# Shaping a minibinder for an oxidoreductase surface

A phenylalanine sits on a strand of the target, offering a binder both an aromatic ring to lean on and a backbone to hydrogen-bond with. The target is a pyruvate/ketoisovalerate oxidoreductase catalytic domain-containing protein from a Eubacteriaceae bacterium, and its partner is a 63-residue minibinder. All structures and outcomes here come from computation, not from measurement.

Target sequence: MEKSYLFAGSGGQGVQTLGVLVAHASNEEGHFTTFLPAYGGEMRGGTSNCTIKMADEEIGSPEEKLYDNVIVLNKPSYDRFKGRVKKGGNLFINTALIEDAQADGVNIISINLSEAAKEAGSDKALNIVMYGLVLAHTKDISLENAEKVLNDKLGKKEQFRAVNKKAFDIGVNASK

Starting binder: QDELKILLDYQLKVIMKAKSEEEAKEIFKEFYEKHPEYKKSKLVNFIIRRFLEAARELYRRRQ

This is the structural model for those sequences.
């Protein structure tokens, strides 16, 4: 098995935290894992992005031209990266900021992250909603390991554990 | 395999705690000090170089 993920959005959407959580969850599952962050320099508040590769064999190159999963949290990221999905791959879209998404030959998975984060109790939890949705949909990592990593890496303060758990569960349930 | 797993803990630390390119450099310096055997790993060195390039761009924007 070898799977690749590209996450993109603005810095305020917690893209790097989302990607590194996925990378840690991949490690917890027992995969070989790489994590590469990047930042687009196009505009103020331009794209923040990262890539994860996970595999059952040692990874030779952490880079890809096309990805199994592309996750875009705002319009600039959608415009920039919608063409980077492998045929038959998944394109995850934040409909709070992206209207009328089009993608031939790929699976589009949509969620309004602003509404979902509000339901969880914090606008800052939108990345955790997407973490739950992505991993529940792809099944590359068990939800048990995904939740364990969420708690271990972001659950140090009790006040955030309940919001994080609710955000994660909202994302998981949206995959159904 | 272990080098990527260990490196990821340091990458998380940079993402969560570093407030400047210099702090990011210090975190990866600690990684190399604790794991000098990985100084010869082309994959580890590539990932750290790319990570520091990304951190430089991030903190340039915050300035």
């Amino acid at each position: 098995m070898e799977k690749s993920y590209l996450f993109a959005g603005s810095g305020g959407q917690g893209v790097q935290t989302l990607g590194v959580l996925v990378a840690h969850a991949s490690n917890e599952e027992g995969h070989f894992t790489t994590f590469l962050p990047a930042y687009g320099g196009e505009m103020r508040g331009g794209t923040s992005n990262c890539t994860i590769k996970m595999a059952d064999e040692e990874i030779g190159s952490p880079e890809e031209k096309l990805y199994d999963n592309v996750i875009v949290l705002n319009k600039p990221s959608y415009d920039r990266f919608k063409g980077r999905v492998k045929k038959g791959g998944n394109l995850f879209i934040n409909t709070a900021l992206i209207e009328d998404a089009q993608a031939d030959g790929v699976n589009i998975i949509s969620i309004n992250l602003s509404e979902a984060a509000k339901e969880a109790g914090s606008d800052k939890a939108l990345n955790i909603v997407m973490y739950g949705l992505v991993l529940a949909h792809t099944k590359d990592i068990s939800l048990e390991n995904a939740e364990k990593v969420l708690n271990d890496k972001l659950g140090k303060k009790e006040q955030f554990r309940a919001v994080n758990k609710k955000a994660f569960d909202i994302g998981v349930n949206a995959s159904k | 395999q272990d080098e990527l797993k260990i490196l990821l803990d340091y990458q998380l630390k940079v993402i969560m705690k570093a407030k400047s390119e210099e702090e990011a450099k210090e975190i990866f310096k600690e990684f190399y000090e604790k794991h000098p055997e990985y100084k010869k790993s082309k994959l580890v060195n590539f990932i750290i170089r790319r990570f520091l390039e990304a951190a430089r761009e991030l903190y340039r924007r915050r300035q």

The binder's first helix lays Leu8, Leu12 and Ile15 across target Val20, His24 and that phenylalanine, Phe35. Its fourth helix runs from target Pro62 and Glu63 to Pro37 and Tyr39. Each candidate makes replacements in the template, meaning the best binder so far, and is compared with it.

## Candidate 1

Q: Binder Asp9, on the first helix, forms a salt bridge with target Lys153. What does Asp9→Asn do?

A: The prediction is essentially unchanged, and the template stays. The neutral amide gives up the salt bridge and only grazes target His24 and Lys153, which suggests that the aspartate's charge pair contributes little.

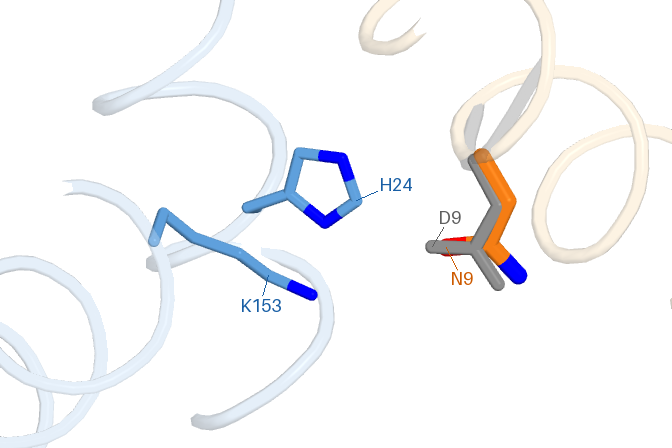
Binder Asp9→Asn, with the old side chain gray, the new one orange, and target His24 and Lys153 blue. Each close-up shows one of several predicted models, with close polar atoms joined by dashes; only those that persist from model to model count as bonds in the text.

## Candidate 2

Q: How does Asp9→Glu fare together with Leu58→Lys on the fourth helix?

A: The modelled interaction gets stronger, and this becomes the template. Binder Glu9 keeps the salt bridge to target Lys153 and also rests against His24, plausibly thanks to its extra methylene. Binder Lys58 loses the leucine's faint contact with target Tyr39, while binder Glu57 picks up target Met43. Neither replacement can be credited alone.

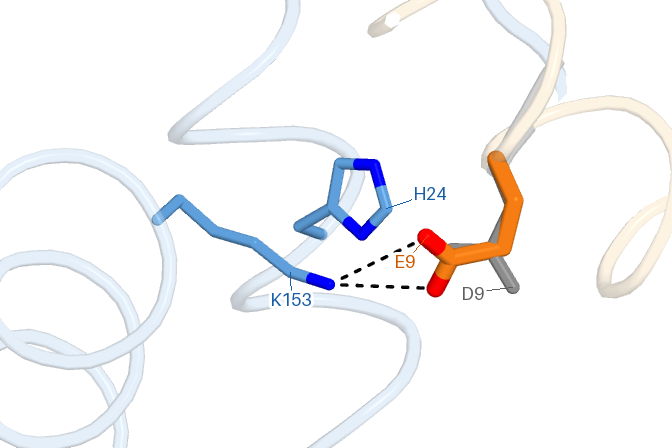
Binder Asp9→Glu beside target His24 and Lys153.

## Candidate 3

Q: What follows from Leu12→Trp and Ile15→Met, both on the nonpolar face of the first helix?

A: The pair comes out ahead in the prediction and is carried forward. Both positions keep their partners: target Val20, His24 and Lys153 for binder Trp12, and target Gln16, Val20 and Phe35 for binder Met15. A broad indole and a flexible thioether may fit the same surface more fully. Nearby, binder Leu4 gains target Thr33, while binder Glu9 and Gln11 stop packing against target His24 and Phe35, respectively.

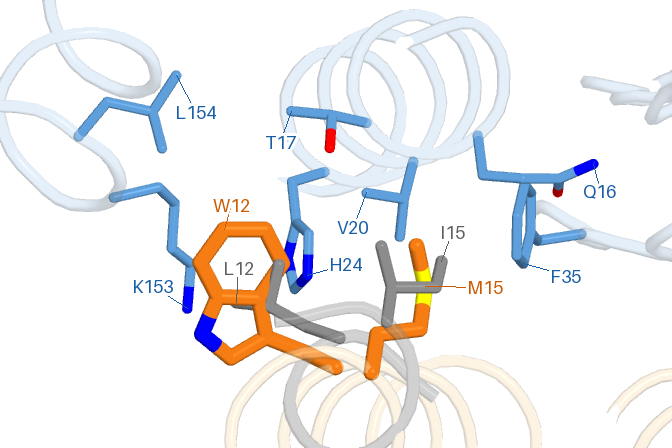
Binder Leu12→Trp and Ile15→Met among target Gln16, Val20, His24, Phe35 and Lys153.

## Candidate 4

Q: Binder Leu43, on the fourth helix, lies against Pro62 in a target loop. What happens with Leu43→Thr?

A: The modelled interaction gets much weaker, so the leucine stays. Threonine trades the proline contact for a hydrogen bond to the backbone of target Gly60. Although binder Ile47 now reaches target Pro62, these new contacts apparently cannot replace leucine's nonpolar cover of the ring.

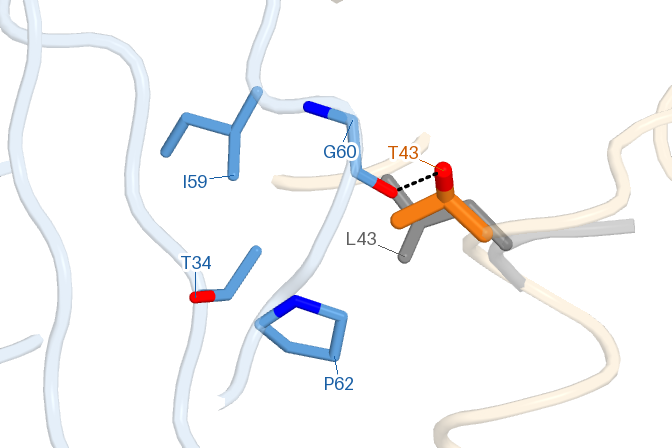
Binder Leu43→Thr near target Thr34, Ile59, Gly60 and Pro62.

## Candidate 5

Q: What is the effect of Trp12→Arg with Glu53→Val on the fourth helix?

A: The calculation strongly disfavors it, and it is dropped. In the template, binder Trp12 covers target Val20, His24 and Lys153, and binder Glu53 meets target Tyr39. The candidate cannot be placed reliably, so its contacts are unknown. A positive charge beside the target's lysine is one possible problem.

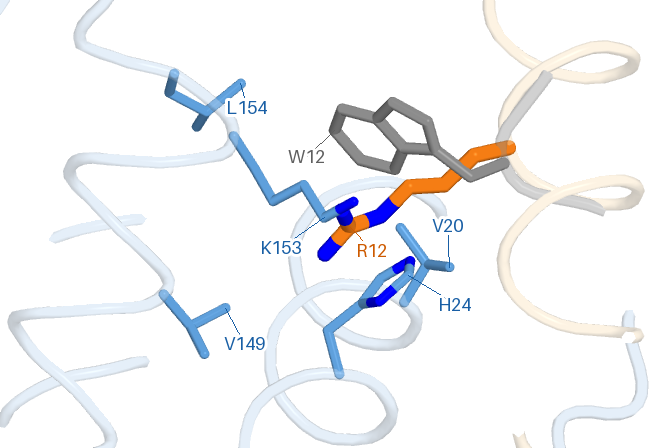
Binder Trp12→Arg, laid onto the template's pose, with target Val20, His24, Val149, Lys153 and Leu154.

## Candidate 6

Q: What about a tyrosine on each contact helix, Trp12→Tyr and Glu57→Tyr?

A: The candidate comes out about level, leaving the template in place. Binder Tyr12 retains target Val20, His24 and Lys153, so another aromatic ring seems able to do this job. Binder Tyr57 only brushes target Met43, where the glutamate packs more closely.

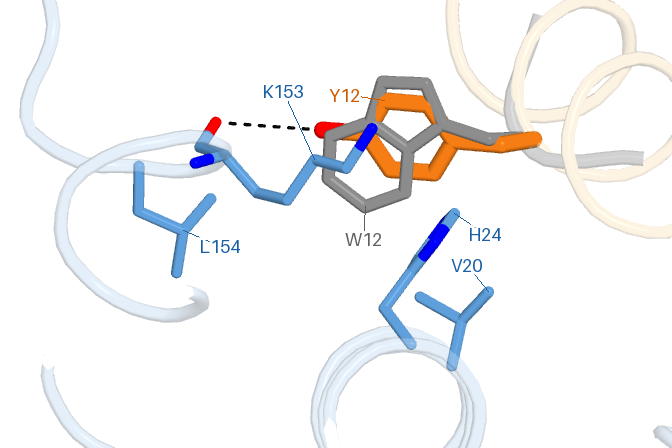
Binder Trp12→Tyr against target Val20, His24, Lys153 and Leu154.

## Candidate 7

Q: How does the fourth helix respond to Phe51→Ile and Lys58→Tyr?

A: The candidate comes out behind in the prediction and is set aside. Binder Phe51 spans target Phe35 and Pro37, whereas isoleucine reaches only the proline, and binder Tyr58 merely skims target Tyr39. Packing elsewhere goes too, including binder Ala54 on target Pro37. The branched side chain may fit the strand less well than a ring, though either replacement could be responsible.

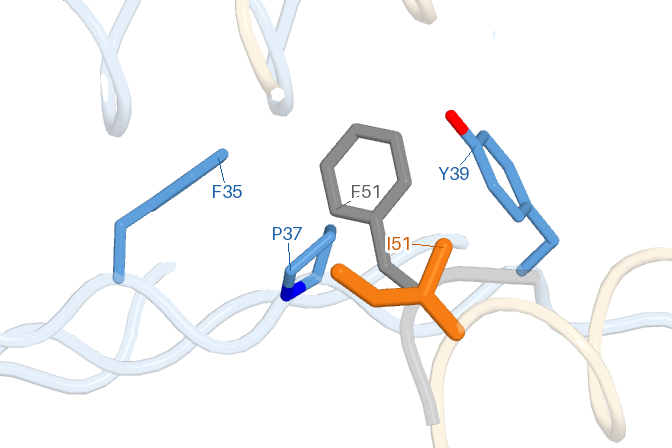
Binder Phe51→Ile with target Phe35, Pro37 and Tyr39.

## Candidate 8

Q: Leu43→Phe enlarges one side chain and Glu53→Asp shortens another. What is the result?

A: The modelled interaction gets far weaker, and neither is kept. Binder Phe43 holds on to target Pro62 and adds Thr34, Ile59 and Ser61. Binder Asp53 lets go of target Tyr39, which binder Arg61 now meets. The contacts do not readily explain the loss: touching more residues need not mean fitting better.

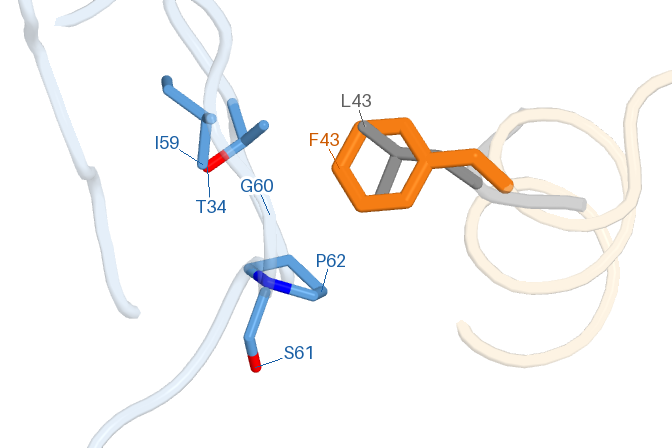
Binder Leu43→Phe amid target Thr34, Ile59, Gly60, Ser61 and Pro62.

## Candidate 9

Q: Where do Glu9→Asp and Leu43→Gln leave the design?

A: It falls far behind in the prediction, and the template stands. Binder Asp9 loses the salt bridge to target Lys153. Binder Gln43 leaves target Pro62 to hydrogen-bond with the backbone of Ile59, from which binder Gln1 detaches. As with threonine, a polar bond seems a poor exchange for nonpolar packing, although the lost charge pair may share the blame.

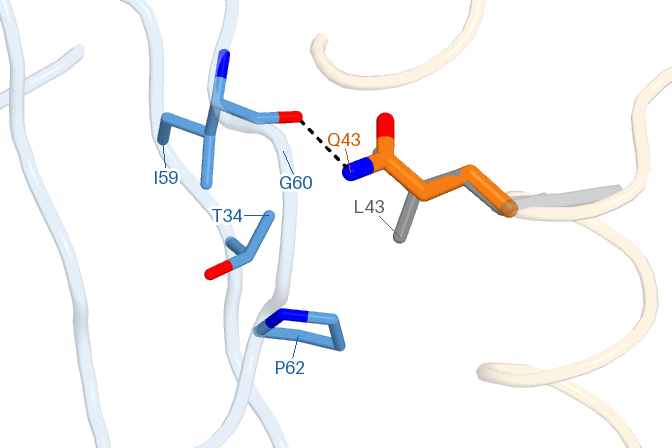
Binder Leu43→Gln near target Thr34, Ile59, Gly60 and Pro62.

## Candidate 10

Q: What does Arg61→Ser do in the loop at the binder's end?

A: The calculation shows no real preference, so arginine remains. Its glancing contact with target Met43 disappears and serine finds no lasting partner, suggesting that little rests on this position.

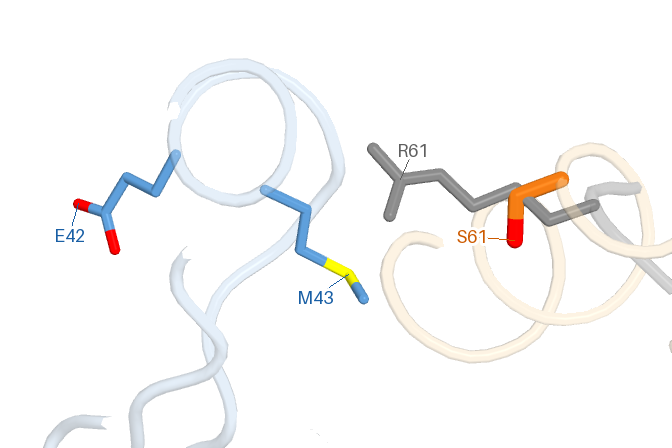
Binder Arg61→Ser beside target Glu42 and Met43.

## Candidate 11

Q: What happens when Leu8→Tyr on the first helix accompanies Leu43→Thr?

A: The pair is heavily disfavored by the calculation and discarded. Binder Tyr8 keeps target His24 and hydrogen-bonds to Asn27, but leaves Ala23 and Phe35. Binder Met15 loses target Val20 and Phe35, and binder Thr43 hardly reaches target Gly60. New contacts with target Leu154 and Gly46 do not rescue the design. Since Leu43→Thr is very costly alone, the tyrosine's share is unclear.

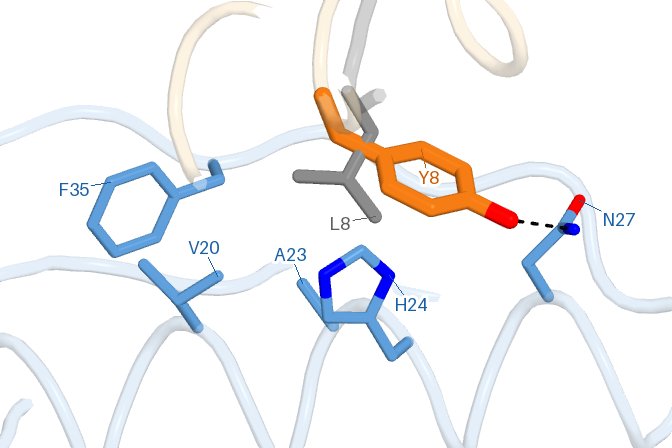
Binder Leu8→Tyr among target Val20, Ala23, His24, Asn27 and Phe35.

## Candidate 12

Q: How does Glu53→Asp behave by itself?

A: The modelled interaction stays about the same, as does the choice of template. The shorter side chain again loses target Tyr39, evidently at little cost. This points to Leu43→Phe as the main trouble in candidate 8, perhaps because the ring is too bulky for that spot.

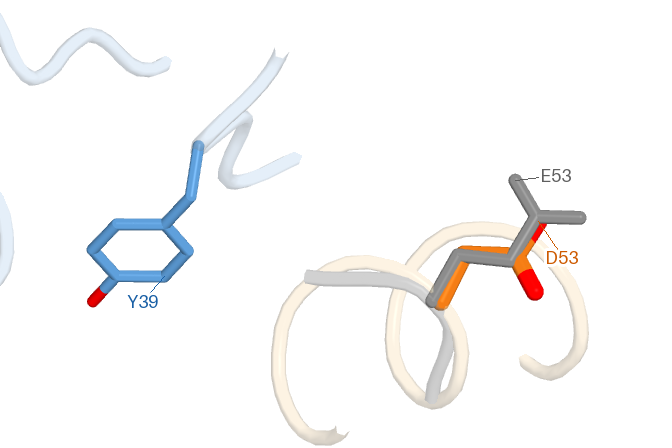
Binder Glu53→Asp next to target Tyr39.

## Candidate 13

Q: Arg49→Ile swaps a charge for a nonpolar group on the fourth helix. What follows?

A: The prediction is roughly a tie, and the replacement is not adopted. Neither side chain engages the target consistently, which probably explains the indifference. Binder Ile47 gains target Pro62 without evident benefit.

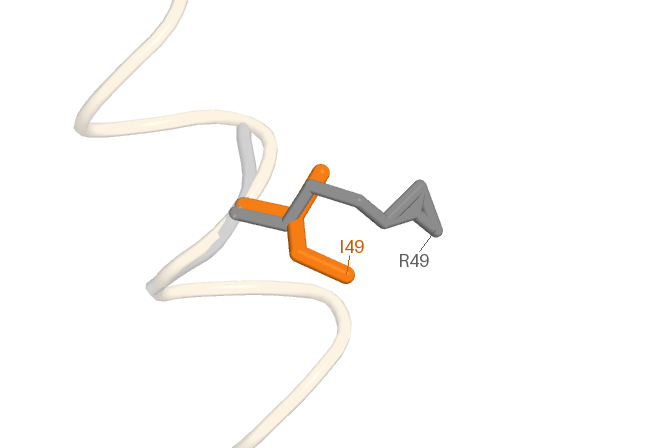
Binder Arg49→Ile, with no target residue close enough to be drawn.

## Candidate 14

Q: What comes of pairing Leu8→Phe with Arg50→Val on the fourth helix?

A: The modelled interaction weakens sharply, and the template is retained. Binder Phe8 meets the same target residues as leucine: Ala23, His24 and Phe35. Binder Val50 touches target Leu36, Pro37 and Tyr39 but cannot form arginine's salt bridge with Glu63. The bridge from binder Glu9 to target Lys153 also disappears. Lost charge pairs, extra bulk at position 8, or both could be the cause.

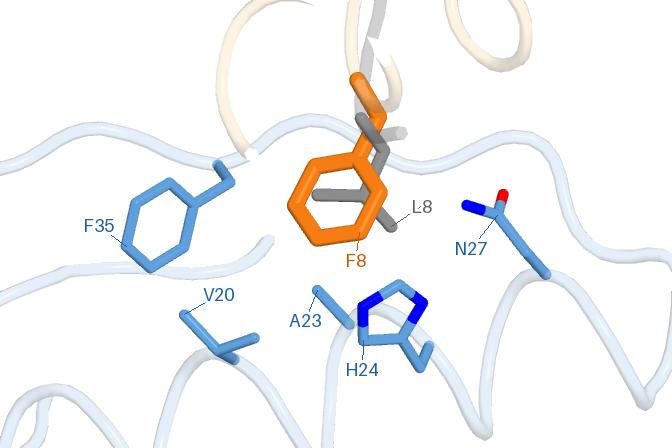
Binder Leu8→Phe with target Val20, Ala23, His24, Asn27 and Phe35.

## Candidate 15

Q: Phe51→His puts a smaller, more polar ring over the target's strand. How does it fare?

A: It is favored by the calculation and becomes the template. Binder His51 keeps target Pro37 but gives up Phe35, against which binder Gln11 now packs. Binder Met15 exchanges target Val20 for Pro37, and binder Met16 gains target Thr17. The benefit may be indirect, with the smaller ring letting the first helix settle differently.

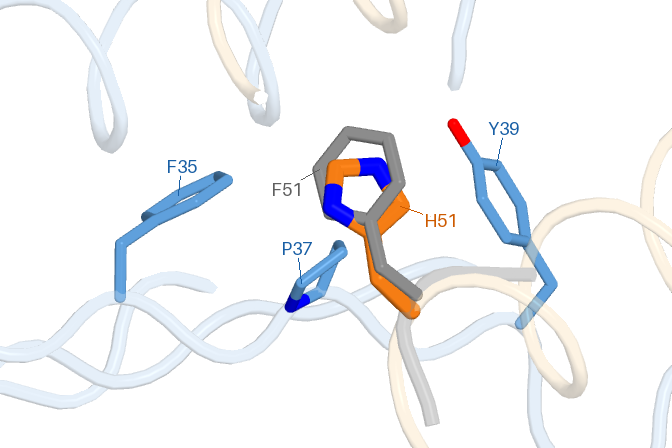
Binder Phe51→His beside target Phe35, Pro37 and Tyr39.

## Candidate 16

Q: What does exchanging one positive side chain for another, Arg50→Lys, do?

A: The candidate runs about even in the prediction, so arginine stays. Lysine lies against target Leu36 instead of pairing with Glu63. That salt bridge therefore looks dispensable, at least when a long, positive side chain remains.

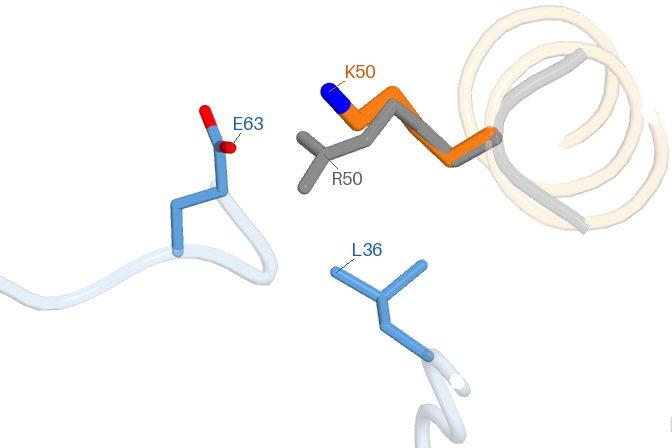
Binder Arg50→Lys with target Leu36 and Glu63.

## Candidate 17

Q: What is the effect of Leu8→Ala together with Phe46→Met on the fourth helix?

A: The modelled interaction gets weaker, and the pair is not kept. Binder Ala8 makes a backbone hydrogen bond to target His24 but lacks leucine's packing against Ala23, His24 and Phe35. Binder Met46 retains target Pro62 and loses Glu63. Binder Ile47 shifts from target Leu36 to Pro62, and binder Trp12 gains target Leu21. Reduced nonpolar cover is a likely cause, though it cannot be assigned to one position.

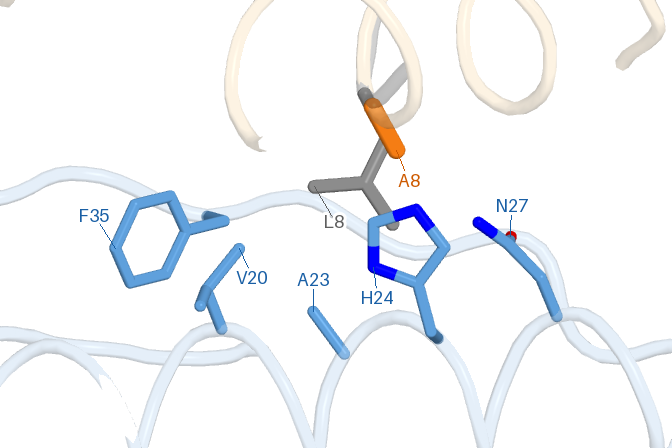
Binder Leu8→Ala among target Val20, Ala23, His24, Asn27 and Phe35.

## What this target wants

The best design is candidate 15, which comes out far ahead of the start in the prediction and has a confidently modelled interface. It carries Asp9→Glu, Leu12→Trp, Ile15→Met, Phe51→His and Leu58→Lys.

Final binder: QDELKILLEYQWKVMMKAKSEEEAKEIFKEFYEKHPEYKKSKLVNFIIRRHLEAAREKYRRRQ

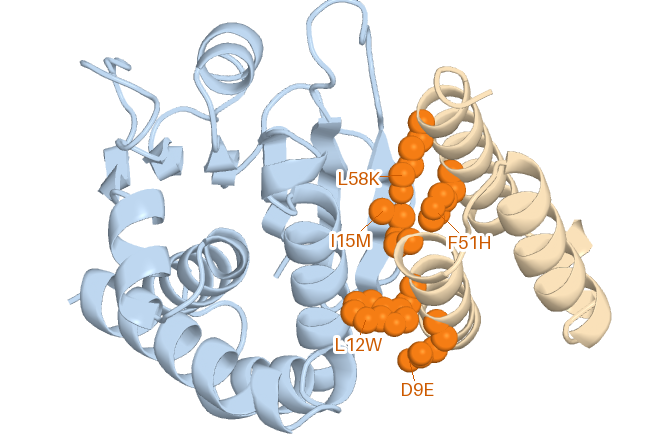
The final complex, with the target pale blue, the binder pale orange, and side chains that differ from the start as orange spheres.

On the binder's first helix, the predictions favor leucine at position 8 against target Ala23, His24 and Phe35, and an aromatic ring at 12 over target Val20, His24 and Lys153. They also favor glutamate at 9, paired with target Lys153, and methionine at 15, near target Phe35. These preferences rest largely on paired replacements. Binder Gln11, never replaced, supplies the hydrogen bond to the backbone of target Phe35.

On the fourth helix, the clearest preferences are leucine at binder position 43, covering target Pro62, and histidine at 51, over target Pro37. Binder Phe46 and Ile47 add nonpolar packing between them, and either arginine or lysine serves at 50. Binder positions 49, 53 and 61 tolerate the single replacements tried.

The predictions argue against polar or bulky aromatic side chains at binder position 43 and, less certainly, against arginine at 12, valine at 50, isoleucine at 51 or resizing Leu8. Above all, they favor keeping well-fitted nonpolar packing over trading it for an extra hydrogen bond.